Nanobody design against a Streptomyces carrier domain-containing protein

Target sequence: MTTPDPELLAVVRRHLPELTEDTEITEDSPLAELGLDSMRAVDVLFDIEDTFGVSLPDAALRPDTFNSLGGLRAALEQARVSA

Starting nanobody sequence: QVQLAESGGGLVQAGGSLRLSCAASGRTDSISRMGWFRQAPGKERDFVAGITLYSGRTYYADSVKGRFTITRDNYKNTLYLQMDSLKPEDTAVYYCKGIWPISPYFEFGSVWGQGTLVTVSS

A model of the two together, with the target as the first chain:
Amino acid sequence: MTTPDPELLAVVRRHLPELTEDTEITEDSPLAELGLDSMRAVDVLFDIEDTFGVSLPDAALRPDTFNSLGGLRAALEQARVSA
Amino acid sequence: QVQLAESGGGLVQAGGSLRLSCAASGRTDSISRMGWFRQAPGKERDFVAGITLYSGRTYYADSVKGRFTITRDNYKNTLYLQMDSLKPEDTAVYYCKGIWPISPYFEFGSVWGQGTLVTVSS
């Protein structure tokens, strides 16, 4: 059982303003169904880079990365290891 | 199709200043973020600064914070990088990059400019 990183969850929520506080987001929640689109995904990418002090490579610009919080966390972890 | 053209590079003494420009042309209405990268001889291309179209928020590599400023002129579709307090280690080819969505399913295109050389002499 994996509990979402609260900082990463906060980044995602601020780019999905239609969600209420009652909406549960887990590692596997499909972000597209929660309102994430490609425009918002670009803002999320930069917000992650600033919030966590990392640079995400072009390889992270793929559907797998943005399908779920788990995808974003994996990209973040990879960037932290490579830094 | 989108094209990026960098300008403003050149030779400058340490401690000096330079301003780079990146003009976007073509189907620029789809670009969602722009940024600056640099590549020193024998090294990988590194992130320098970025800006998001939606929020206007700016991002900087630690090595340039406080010295470089990224700005965008929405009217002209032009990205600028003001570089102050330049050091010899800032010597590199500077590239502009644009990113746009290809589909709503998180597919993205990207484009690089051809680069502009900045040389900082001691």

The site lay mainly on helices of the target, with some loop residues. It combined nonpolar side chains (M39, V42, F46, L61, P63, F66) with acidic ones (D43, D47, D50, D58) and the polar S38 and basic R40. All structures and binding effects described here were computed, and none was tested experimentally.

Residues are numbered sequentially along each chain, without an antibody numbering scheme, and all mutations were in the nanobody. Each variant was made from, and compared with, the best design up to that point, called the working design. The starting nanobody could not be placed reliably on the target.

1. P101I/F106L, both in CDR3, came out behind in the prediction. The pair exchanged a rigid proline and an aromatic ring for aliphatic side chains. Neither this variant nor its parent had a dependable binding geometry, so contacts could not explain the difference, and the starting sequence was kept.

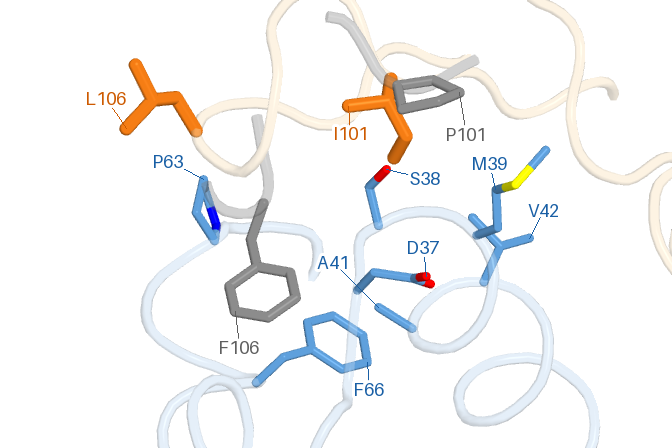
F106L and P101I near target residues including S38, P63 and F66, with old side chains in gray, new ones in orange and target residues in blue. Here and below, any dashes link polar atoms that lie close in one sampled model; only those that persist from model to model count as bonds in the text.

2. R33L, in CDR1, had a positive predicted effect and became the working design. The nanobody now adopted a defined position, with its L33 resting against target V42 and F46. A leucine probably suited this nonpolar patch better than arginine, whose charge is costly to shield from water.

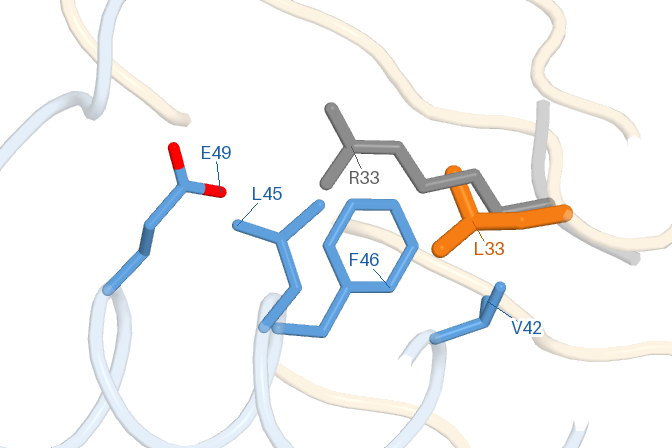
R33L beside target V42, L45, F46 and E49.

3. T52Y, in CDR2, lowered predicted affinity and was discarded. The threonine had lain against target D43 and hydrogen-bonded to it, whereas the variant had no well-defined binding mode. Tyrosine also carries a hydroxyl, but on a much longer side chain that probably could not reproduce this close contact.

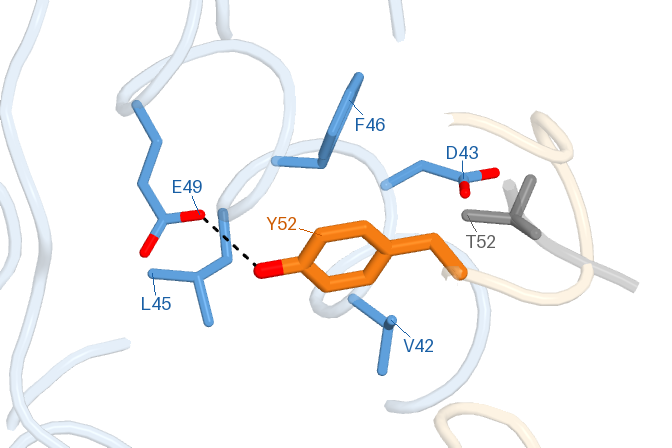
T52Y with target V42, D43 and F46.

4. M34L/G35Y/G50M, spanning CDR1 and CDR2, came out behind in the prediction and was not retained. All three original residues had only grazed target F46, and the variant's placement was uncertain. Large side chains in place of two glycines may have crowded the interface or the nanobody itself, but no mutation was tested separately.

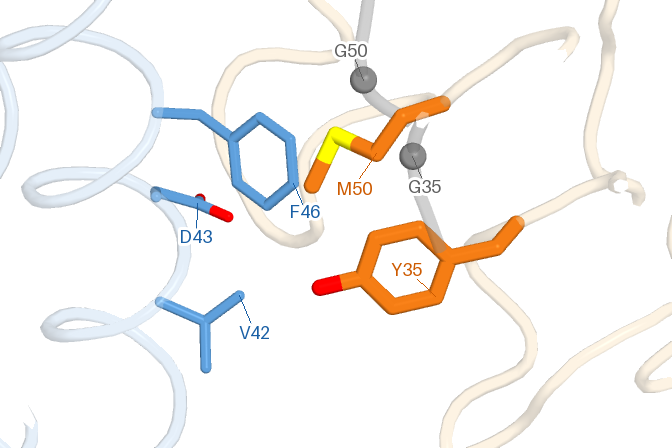
G50M and G35Y near target V42, D43 and F46.

5. S55V, in CDR2, had a negative predicted effect. The serine had hydrogen-bonded to target D43, and with valine the model no longer settled on an interface. Valine lacks a hydroxyl, so the result suggested that this carboxylate needed a polar partner here. The serine stayed.

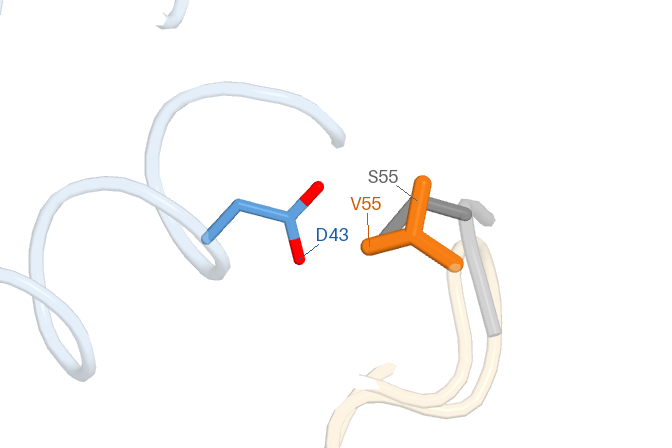
S55V next to target D43.

6. S32T/F108R caused a large fall in predicted affinity and was dropped. In CDR1, S32 had touched target M39, while F108 in CDR3 had nestled among target S38, V42, L61 and F66. The variant could not be positioned with confidence. A charge in that largely nonpolar pocket was the likelier cause, although the two mutations were not separated.

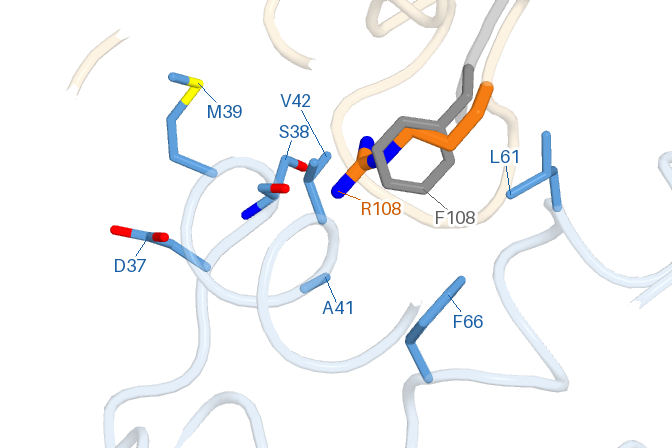
F108R, overlaid on the earlier design's pose, among target S38, V42, L61 and F66.

7. G50W/Y105W/F106W came out far behind in the prediction and was set aside. G50 in CDR2 and Y105 in CDR3 had made only marginal contacts. In contrast, F106 in CDR3 had fitted against target A32, L36, D37, S38, A41, P63 and F66, with its backbone hydrogen-bonded to S38. No reliable complex remained, possibly because one or more of the tryptophans was too large.

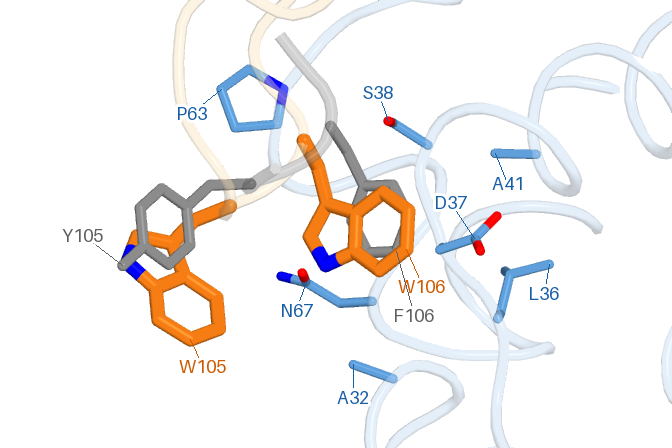
F106W and Y105W near target L36, D37, S38, A41 and P63.

8. S32F/Y54R/E107Y had a strongly negative predicted effect, leaving the working design unchanged. Y54 in CDR2 had lain along target M39 and R40 and hydrogen-bonded to R40, while S32 had contacted target M39 and E107 in CDR3 had contacted target P63. The variant's orientation was unresolved. An arginine facing target R40 could have been repelled, though the two new rings may also have contributed.

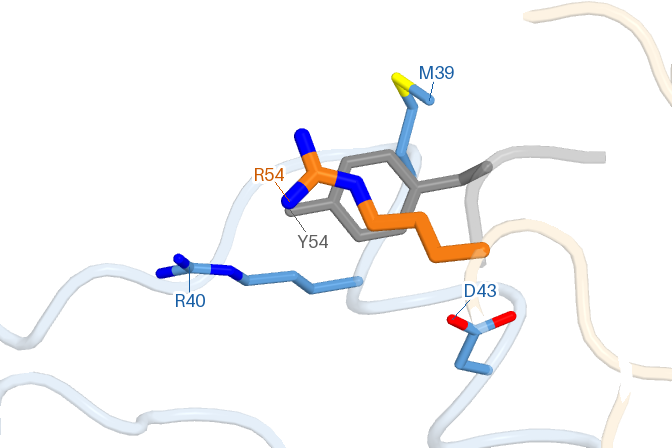
Y54R beside target M39, R40 and D43.

9. F106I sharply reduced predicted affinity and was rejected. This single mutation removed the ring from the pocket lined by target L36, A41, P63 and F66, and the defined interface went with it. Because isoleucine is also hydrophobic, the pocket appeared to select for the size and flat shape of phenylalanine as well as its nonpolar character.

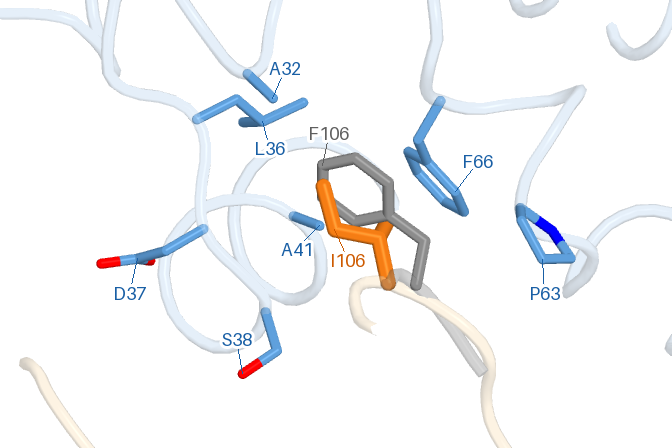
F106I among target A32, L36, S38, A41, P63 and F66.

10. Y54L/S55V/F108D finished far behind in the prediction and was not kept. It removed the side chains that had hydrogen-bonded to target R40 and D43, and put a carboxylate where a ring had met target V42, L61 and F66. The model gave no trustworthy placement. S55V had already been unfavorable alone, and the shares of the other two mutations were unknown.

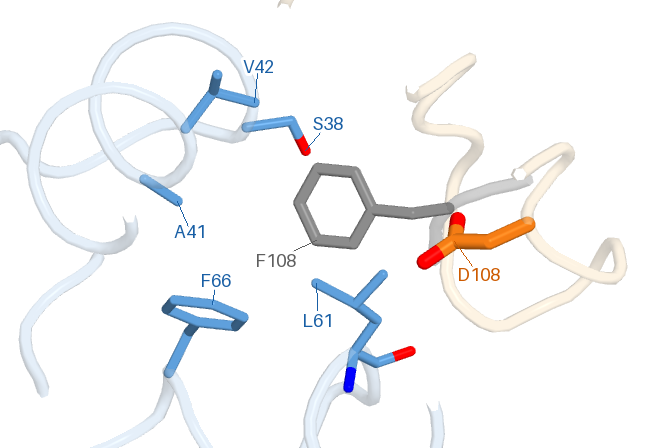
F108D, superimposed on the earlier design's pose, with target S38, V42, L61 and F66.

11. S32L/L33F/Y105L raised predicted affinity and was adopted as the working design. In CDR1, L32 kept the contact with target M39 and also reached V42, while F33 stayed on target F46 but left V42. L105 remained as peripheral as the tyrosine had been.

Elsewhere, nanobody T52 and I99 gained contact with target F46, and nanobody R57 formed a salt bridge with target D47. Framework residue F47 lost its contacts with target F46 and E49 and its backbone hydrogen bond to target S55. Better coverage of the nonpolar helix face was a plausible explanation, but the gain belonged to the three mutations together.

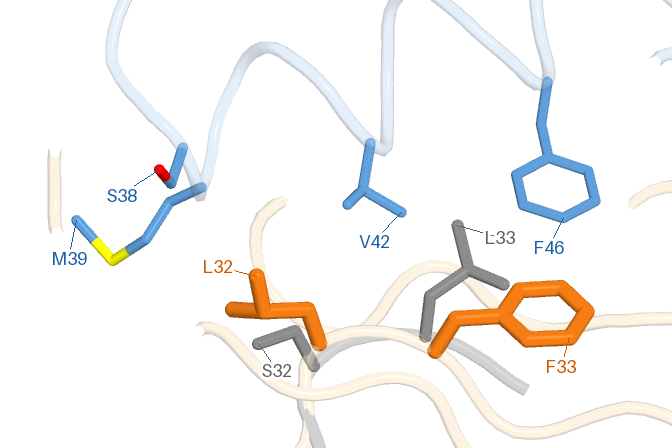
S32L and L33F with target S38, M39, V42 and F46.

12. I99D, in CDR3, produced a large drop in predicted affinity, so the isoleucine was retained. It had been in contact with target F46 and L61, and the aspartate variant lacked a credible binding geometry. The mutation probably sacrificed hydrophobic packing and placed a charge against side chains that could not compensate for it.

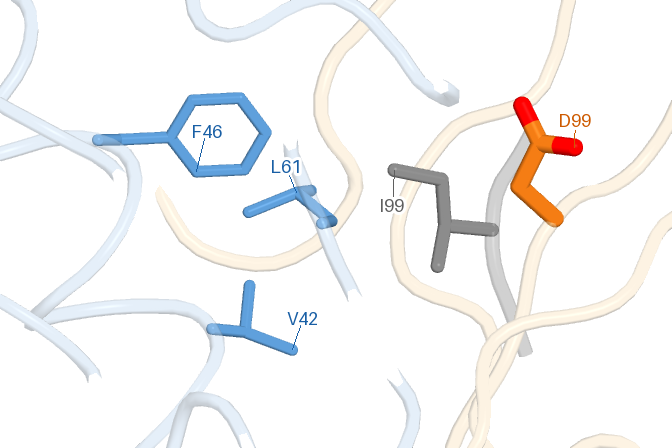
I99D near target V42, F46 and L61.

13. L32F/Y59L/F106G had a strongly negative predicted effect and was discarded. L32 had covered target M39 and V42, Y59 in CDR2 had lain across target F46, D47 and D50, and F106 had filled its pocket. The variant could not be placed reliably. Given the result with F106I, emptying that pocket might have been enough, so little could be concluded about the other positions.

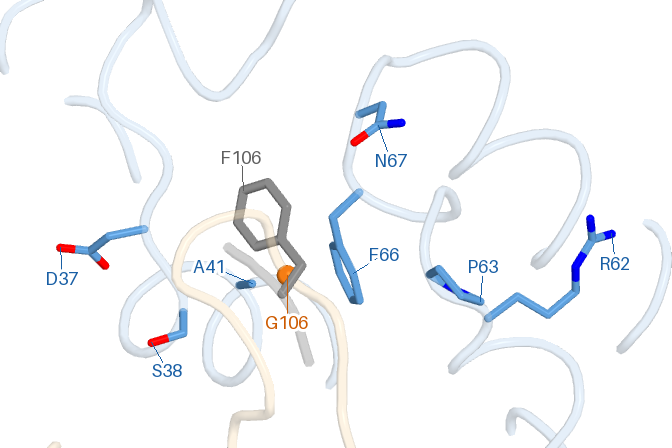
F106G with target D37, S38, A41, P63 and F66.

14. L53D/E107D/S110A came out ahead in the prediction and was carried forward. Position 53 in CDR2 had no persistent target contact before or after, and D107 touched target P63 as the glutamate had. At position 110 in CDR3, alanine gave up the serine's hydrogen bond to target D58 and only brushed D58 and L61. Nanobody F106 additionally reached target N67. These small shifts did not clearly account for the gain.

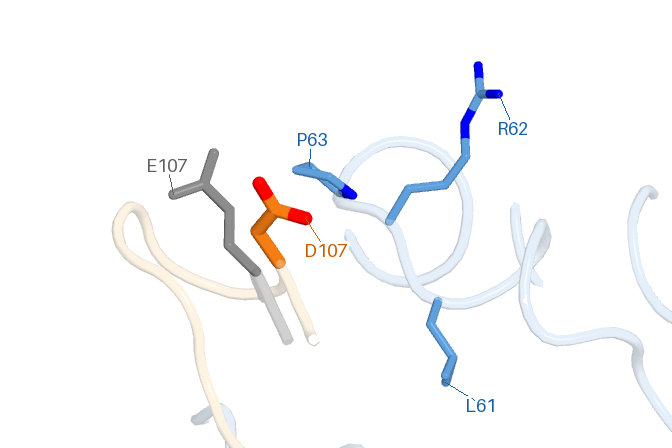
E107D beside target L61, R62 and P63.

15. T58K/G109K increased predicted affinity and gave the new working design. Neither position, in CDR2 and CDR3 respectively, made lasting contact with the target before or after mutation. Added positive charge may have complemented the acidic target at a distance, or the loop conformations may have been affected, but direct contacts offered no explanation.

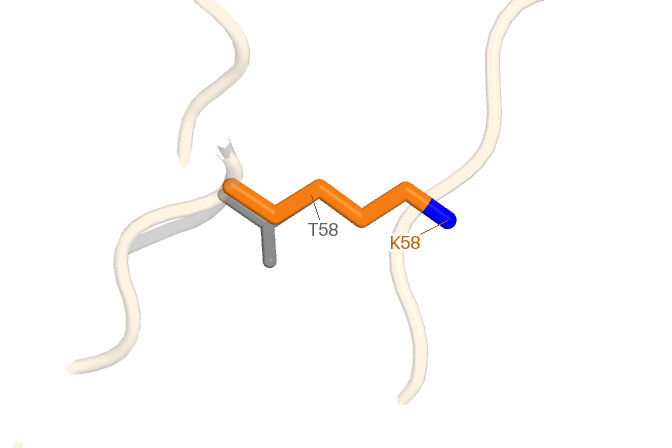
T58K, with no target residue close enough to be drawn.

16. L32A/T52L/F108H lowered predicted affinity and was not adopted. The interface remained defined, but A32 lost the leucine's contact with target S38, and L52 kept the packing on target V42, D43 and F46 without the hydrogen bond to D43. H108 occupied the same pocket as the phenylalanine, adding a hydrogen bond to the backbone of target S38 and another, between backbones, to target L61.

Nanobody D53 and P101 gained contact with target M39, while target D47 lost both its salt bridge to nanobody R57 and its contact with nanobody Y59. The weaker engagement of target D43 and D47 may have outweighed the new bonds, though no single mutation could be blamed.

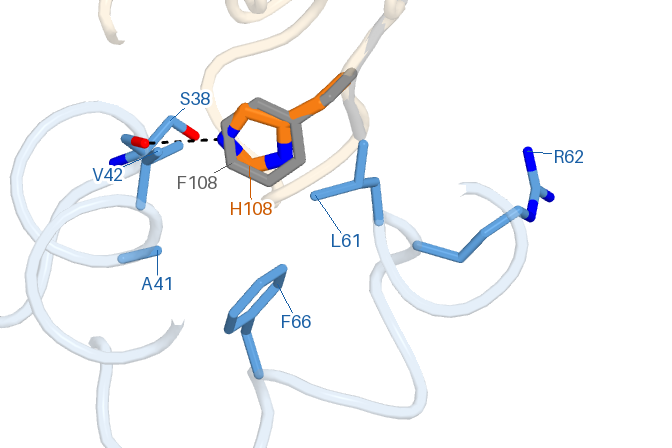
F108H among target S38, V42, L61 and F66.

17. L32Y/Y54S/F106L came out far behind in the prediction and was dropped. It enlarged the residue resting on target S38, M39 and V42, removed the tyrosine that had contacted target M39, R40 and D43, and again took the ring out of the F106 pocket. No dependable interface was found. The outcome agreed with the other replacements of F106, although all three mutations could have contributed.

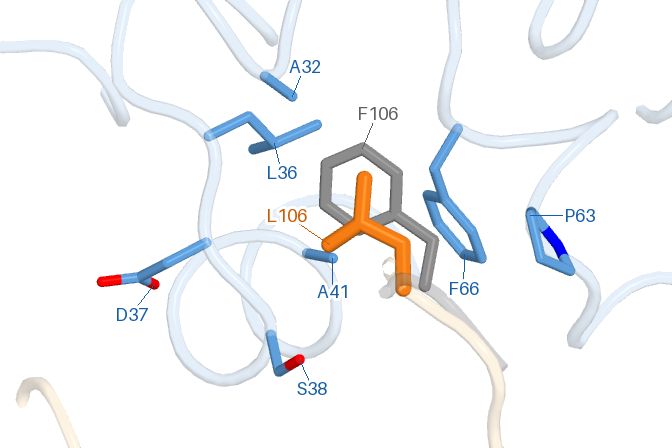
F106L among target A32, L36, S38, A41, P63 and F66.

The best design overall was variant 15, which carried S32L/R33F/L53D/T58K/Y105L/E107D/G109K/S110A relative to the start. It came out far ahead of the starting nanobody in the prediction and had a confidently modeled interface.

Final nanobody sequence: QVQLAESGGGLVQAGGSLRLSCAASGRTDSILFMGWFRQAPGKERDFVAGITDYSGRKYYADSVKGRFTITRDNYKNTLYLQMDSLKPEDTAVYYCKGIWPISPLFDFKAVWGQGTLVTVSS

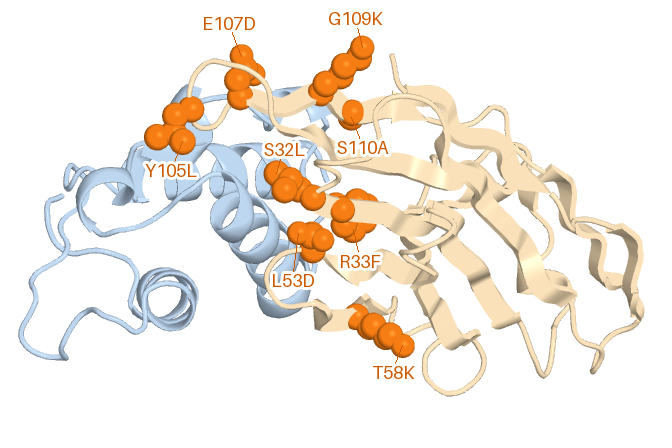
The whole final complex, with the target in pale blue, the nanobody in pale orange and side chains that differ from the start as orange spheres.

Taken together, the predictions favored a hydrophobic center built from CDR3 and CDR1. In CDR3, they favored phenylalanine at 106 against target L36, A41, P63 and F66, phenylalanine at 108 against target V42, L61 and F66, and isoleucine at 99 against target F46 and L61. In CDR1, they favored a nonpolar residue at 33 (leucine or phenylalanine) facing target F46, with leucine at 32 over target M39 and V42.

Around that center, they favored polar partners in CDR2: the small hydroxyl residues T52 and S55 for target D43, and Y54 for target R40. Nanobody Y59 lay across target F46, D47 and D50, and R57 formed salt bridges with D47 and D50 despite being near the like-charged target R14. Nanobody K97 and framework W112 engaged target D58. The roles of R57, K97 and W112 were never tested by mutation.

Single mutations argued against isoleucine at 106, aspartate at 99, tyrosine at 52, valine at 55 and arginine at 33. With less certainty, combined mutations argued against any other replacement tried at 106, a charge at 108, an aromatic ring at 32, loss of Y54, and bulky residues at 35 and 50. Changes in charge were predicted to be accommodated at positions 53, 58 and 109, which made no steady contact with the target in the best design.